The target is a VOC domain-containing protein from Verrucomicrobiae.

Target sequence: MQEFNHVGIPTTFEREGETYLEDAKLYITDFANHPYKIEWLRFEEDSPMPEILKTTAHVAYMVDDLEKAMEGKQTLLEPFEPMEGLRVAFILDDGAPVEFMQEI

Starting nanobody (VHH), numbered sequentially rather than by an antibody scheme: QVQLVESGGGLVQAGGSLRLSCAASGRTIKFYIMGWFRQAPGKEREFVAAISMRGKRTYYADSVKGRFTISRDNAKNTVYLQMNSLKPEDTAVYYCAALSLEYLSPYEPSSYNYWGQGTQVTVSS

All structures and binding outcomes here are computer predictions, not measurements.

## Round 1: S52T + R57L + P106L

In the binder's CDR2, S52 hydrogen-bonds to target E103, while R57 forms a salt bridge with target E84 and contacts G85 and I104. In CDR3, P106 rests on target M83.

Computed binding goes down, so the starting design remains the running best. T52 keeps its hydrogen bond, L57 lies against target G85 and I104 without the salt bridge, and L106 only grazes the target. No single substitution can be blamed.

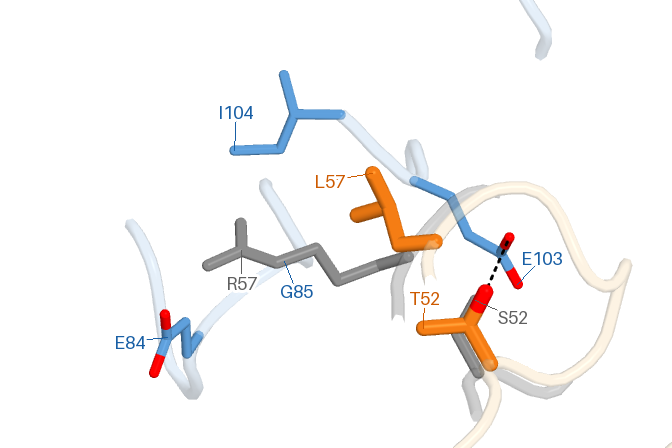
R57L and S52T near target E84, G85, E103 and I104, with old side chains gray, new ones orange and target residues blue. Here and below, any dashes link polar atoms that lie close in one sampled model; only those that persist from model to model count as bonds in the text.

## Round 2: E102P + P106L + Y114K

In CDR3, E102 touches target L86 and M101 and sits near the acidic E39 and E99. Binder P106 touches target M83, and Y114 hydrogen-bonds to target D30 and N33.

The predicted effect is positive, and all three substitutions enter the running best. P102 fits against target L21 and I28, L106 has no lasting contact, and K114 leans on target N33. Removing a negative charge from an acidic neighborhood is a plausible reason, though E102P is not tested alone.

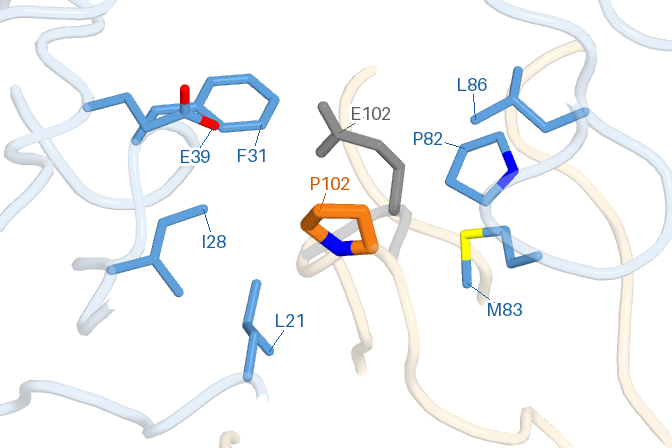
E102P among target L21, I28, E39, M83 and L86.

## Round 3: Y32R + L101Y + K114H

Y32 in CDR1 hydrogen-bonds to target D30 and the N33 backbone. In CDR3, L101 lies on target T19 and I28, and K114 on target N33.

The modelled interaction gets much weaker. No reliable binding pose emerges, so the new contacts are unknown. Arginine may be a poor substitute for the ring at 32, or tyrosine may crowd position 101.

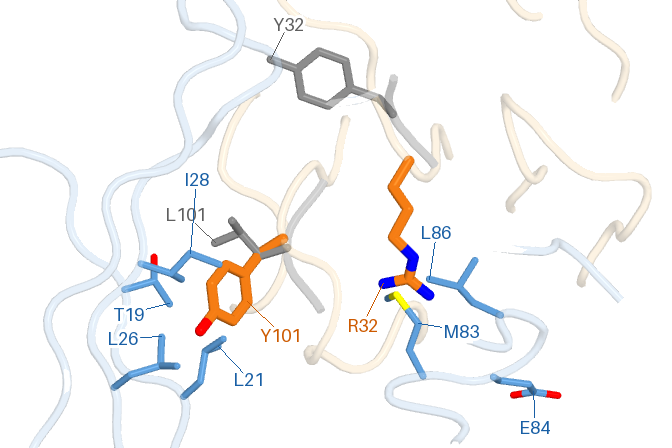
L101Y and Y32R laid onto the earlier design's pose, with target T19, L21, I28 and M83.

## Round 4: F31H + Y32L + Y103R

The binder's F31, in CDR1, nestles among target N5, F31, A32 and K37, while Y32 bonds to target D30 and N33. Y103 in CDR3 contacts target L21, D23, A24 and P82.

Computed binding falls sharply, and the binder cannot be placed with confidence. Replacing these aromatic side chains together probably removes too much close packing.

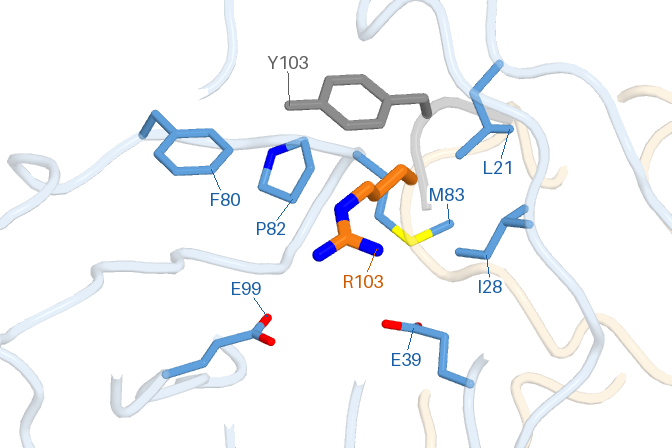
Y103R laid onto the earlier design's pose, near target L21, F80, P82 and E99.

## Round 5: R54N

R54 in CDR2 forms salt bridges with target E3 and D64 and lies against M62 and E103.

This substitution alone is expected to hurt badly. The variant has no dependable pose. Asparagine is short and neutral, so it likely cannot replace arginine's reach and charge between the target's acids.

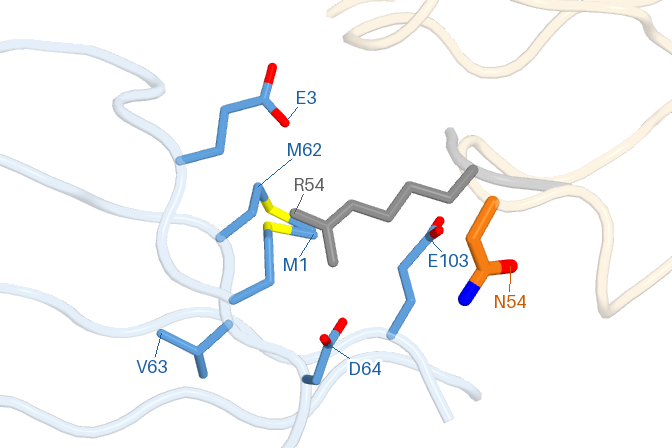
R54N beside target E3, M62, D64 and E103.

## Round 6: S100K + Y103L + K114F

Within CDR3, S100 hydrogen-bonds to target D30, Y103 covers the target patch around L21 and P82, and K114 touches target N33.

The predicted effect is strongly negative, with no well-defined complex. Lysine could in principle pair with target D30, but it may not fit where serine does. Losing the ring at 103 is another possible cost.

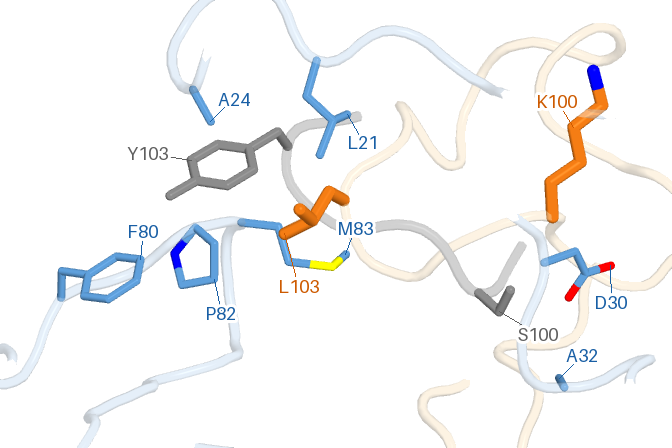
Y103L and S100K with target L21, A24, D30 and P82.

## Round 7: Y59R

Y59 in CDR2 rests against target E84.

Computed binding drops steeply. R59 does form a salt bridge with E84, but binder Y103 loses touch with target D23 and A24, and Q1 loses its hydrogen bond to target N33. These changes do not clearly explain so large a drop. Pairing opposite charges does not guarantee a predicted gain.

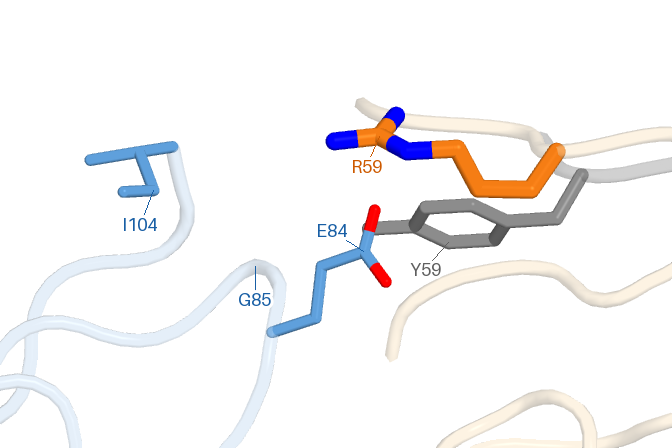
Y59R next to target E84, G85 and I104.

## Round 8: K56Y + Y103S + Y107H

K56 in CDR2 hydrogen-bonds to the backbone of target E103. In CDR3, Y103 sits against target L21 and P82, and Y107 hydrogen-bonds to target E84.

The modelled interaction weakens greatly, and the pose becomes uncertain. Serine cannot cover the surface that a ring does at 103, which may matter, although the other substitutions could contribute.

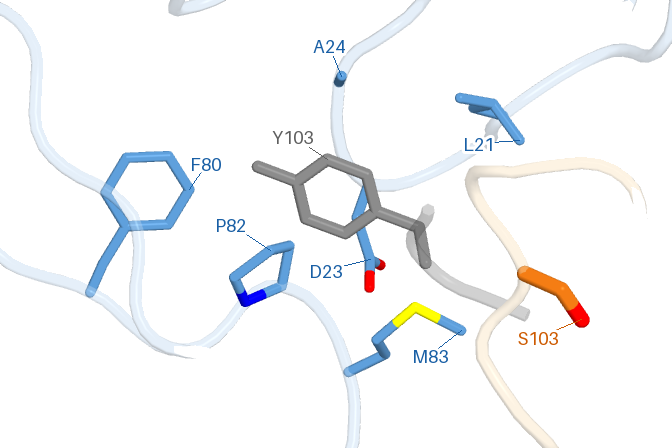
Y103S laid onto the earlier design's pose, near target L21, A24, F80 and P82.

## Round 9: R54D

An acid replaces binder R54, the salt-bridge partner of target E3 and D64.

The change is expected to hurt severely. No trustworthy pose results, but aspartate would presumably be repelled by those acids. Together with R54N, this suggests that the site needs a long, positively charged side chain.

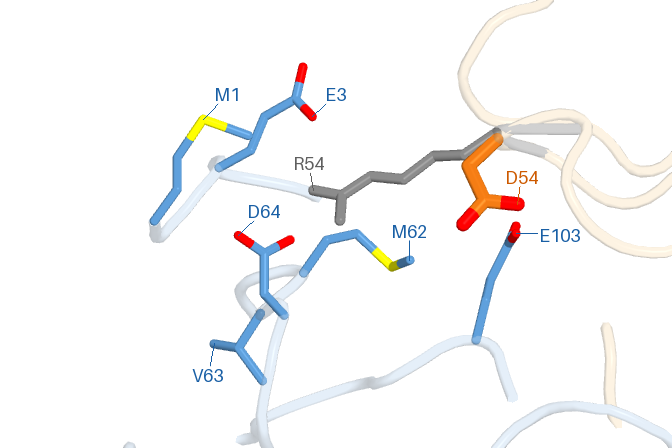
R54D laid onto the earlier design's pose, beside target E3, M62 and D64.

## Round 10: R54K + Y59W + P102L

Binder R54 bridges target E3 and D64, Y59 touches target E84, and P102 meets target L21 and I28.

Computed binding goes down. K54 keeps the salt bridge to target D64 but not to E3, W59 hydrogen-bonds to target E84, and L102 lies against target M83 and L86. Lysine may span the acids less well than arginine's broad guanidinium group, though its effect is not isolated.

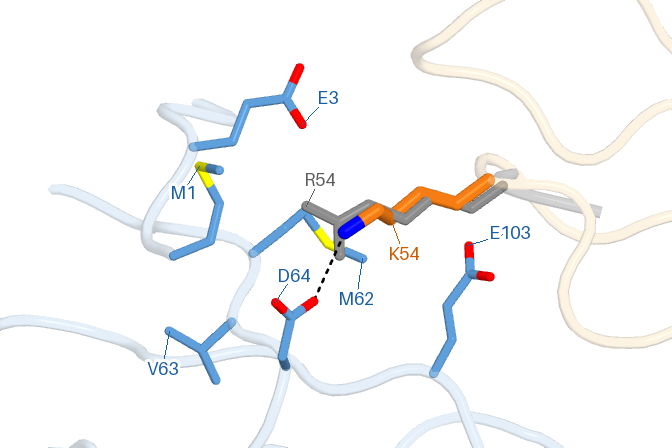
R54K with target E3, M62, D64 and E103.

## Round 11: F31L

The ring of binder F31 sits among target N5, F31, A32 and K37.

With leucine there, the modelled interaction is far weaker. L31 still reaches target A32 and K37 but loses N5 and F31. Hydrophobicity alone seems insufficient: the ring's size and flat shape probably suit this site.

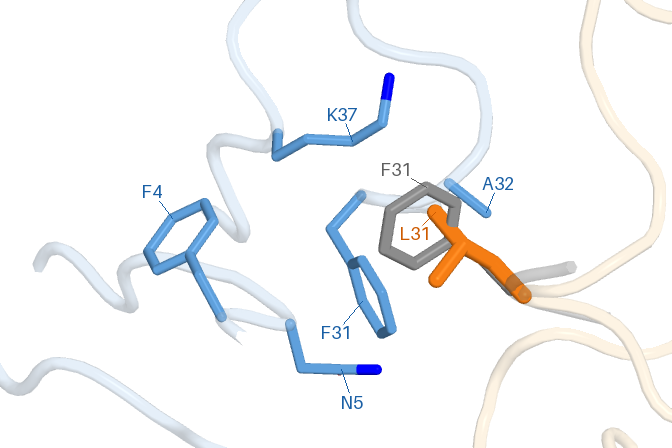
Binder F31L against target N5, F31, A32 and K37.

## Round 12: F31W + G55Q + S100P

Binder F31 occupies the site by target N5 and F31, G55 in CDR2 only brushes target E103, and S100 hydrogen-bonds to target D30.

The predicted effect is heavily negative, and the binder finds no convincing placement. Tryptophan may be too bulky, glutamine may strain a turn suited to glycine, and proline lacks serine's hydroxyl. Any of these could be responsible.

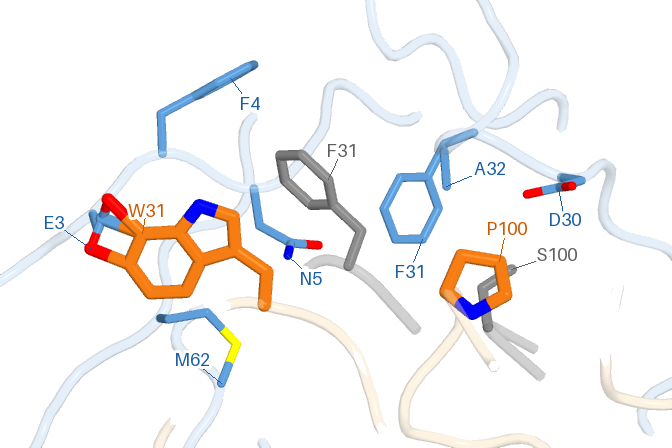
Binder F31W and S100P near target N5, D30, F31 and A32.

## Round 13: F31G + Y59F + Y107R

Binder F31 contacts target N5, F31, A32 and K37. Binder Y59 and Y107 both touch target E84, the latter with a hydrogen bond.

Computed binding goes far down. G31 makes only faint contact with target A32, and binder Q1, V2 and Y32 lose hydrogen bonds. F59 stays against target E84, while R107 forms a salt bridge with it. Given F31L, the missing ring is the likeliest cause.

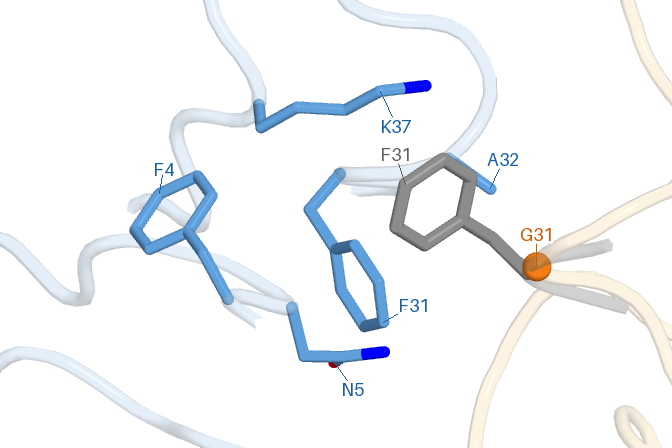
Binder F31G with target N5, F31, A32 and K37.

## Round 14: L101M + P102S + Y103V

These consecutive CDR3 residues cover a largely nonpolar target surface that includes T19, L21, I28 and P82.

The combination is expected to hurt greatly, and its contacts cannot be reliably modelled. Serine may loosen a loop that proline stiffens, while valine offers much less surface than tyrosine.

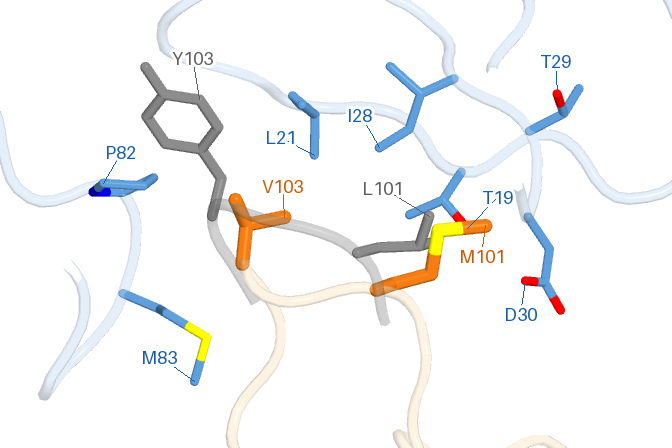
L101M and Y103V near target T19, L21, I28 and P82.

## Round 15: Y59N + L99A + P102F

Binder Y59 touches target E84. In CDR3, L99 rests on target M83, and P102 on target L21 and I28.

The modelled interaction becomes much weaker, leaving no clear pose. Smaller side chains at 59 and 99 may sacrifice packing, and phenylalanine may overfill position 102.

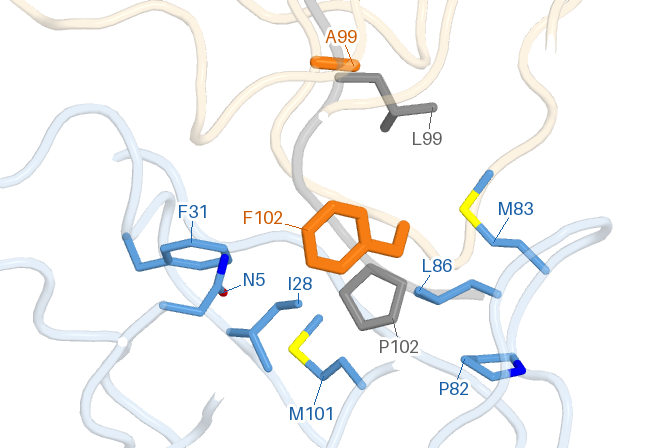
P102F and L99A among target I28, M83, L86 and M101.

## Round 16: F31L + S52T + K56L

Binder F31 lies against target N5, F31, A32 and K37, while S52 and K56 hydrogen-bond to target E103.

The predicted effect is large and negative. L31 again loses target N5 and F31, whereas T52 and the L56 backbone still bond to target E103. Binder Y107 also loses its bond to target E84. Since F31L alone causes a large computed drop, it could account for this one.

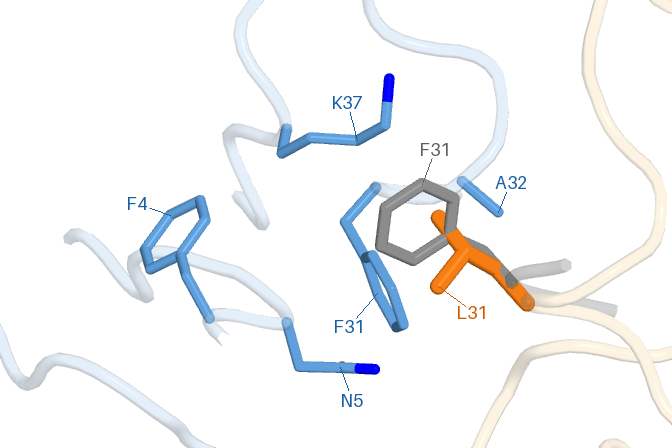
Binder F31L beside target F4, N5, F31, A32 and K37.

## Round 17: Y103F

Binder Y103 contacts target L21, D23, A24 and P82, and its backbone hydrogen-bonds to that of P82. The substitution removes only the hydroxyl.

Computed binding goes up, and F103 joins the running best. It keeps the backbone bond and exchanges contact with target D23 for F80. The hydroxyl has no evident partner in the preceding pose, so a plain ring probably suits these nonpolar surroundings better.

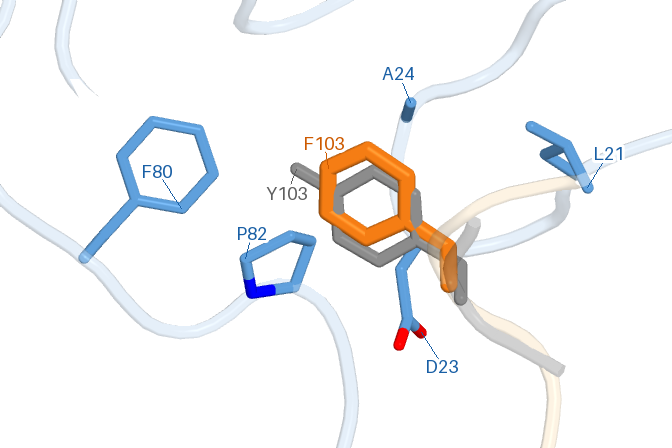
Y103F among target L21, D23, A24, F80 and P82.

## Round 18: R57L + L101N + F103Y

Binder R57 hydrogen-bonds to the backbone of target I104, L101 touches target T19 and I28, and F103 contacts target L21, A24, F80 and P82.

The modelled interaction gets stronger, making this the running best. L57 lies on target G85, L86 and E103. N101 stays against target I28 and hydrogen-bonds to E39. The restored Y103 reaches target V88 and hydrogen-bonds to E99, so its hydroxyl now appears to have a partner. Neutral donors facing these acids may explain the gain, but the credit belongs to the combination.

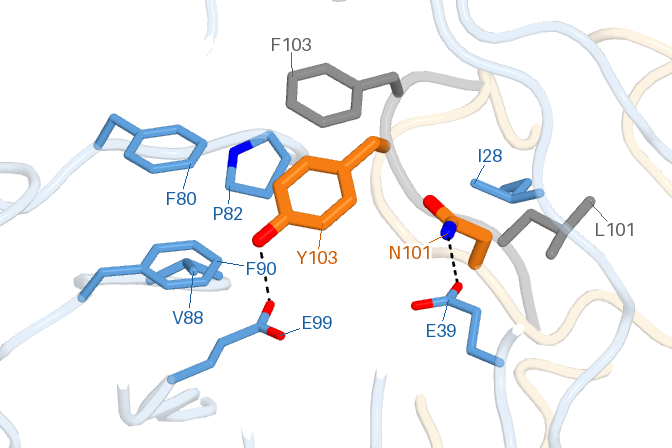
F103Y and L101N with target I28, E39, F80, V88 and E99.

## The resulting design

The overall best comes from round 18 and carries R57L + L101N + E102P + P106L + Y114K. Its predicted binding is far stronger than the starting design's.

Final sequence: QVQLVESGGGLVQAGGSLRLSCAASGRTIKFYIMGWFRQAPGKEREFVAAISMRGKLTYYADSVKGRFTISRDNAKNTVYLQMNSLKPEDTAVYYCAALSNPYLSLYEPSSYNKWGQGTQVTVSS

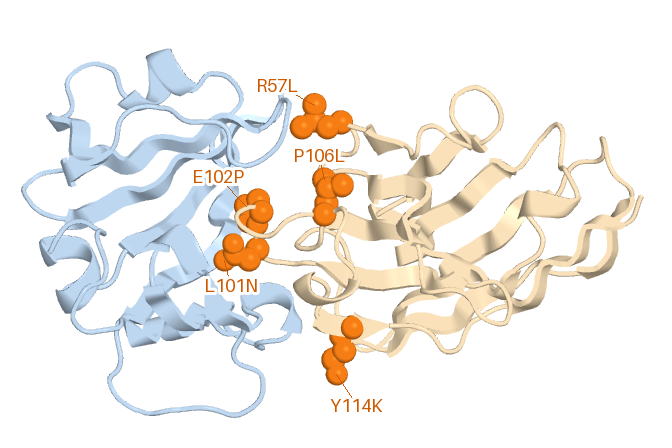
The whole final complex, with the target pale blue, the binder pale orange and side chains that differ from the start as orange spheres.

## What the predictions favor

The clearest preferences, backed by single substitutions, are phenylalanine at binder position 31, against target N5 and F31, and arginine at 54, between target E3 and D64. Binder position 103 favors an aromatic ring against target L21, F80 and P82, with tyrosine apparently useful when it can bond to target E99.

Near target E39 and E99, the predictions favor neutral CDR3 residues, asparagine at 101 and proline at 102, although this evidence comes from combined substitutions. The best model also retains hydrogen bonds from binder Y32 and S100 to target D30, from CDR2 to target E103, and from Y59 to the backbone of target E84.

The predictions argue against shrinking binder F31, removing or reversing the charge at 54, and probably against an acid at 102 or a non-aromatic residue at 103. They also discourage adding positive charge merely because a target acid is close: arginine at 59 gains a salt bridge, yet computed binding falls sharply.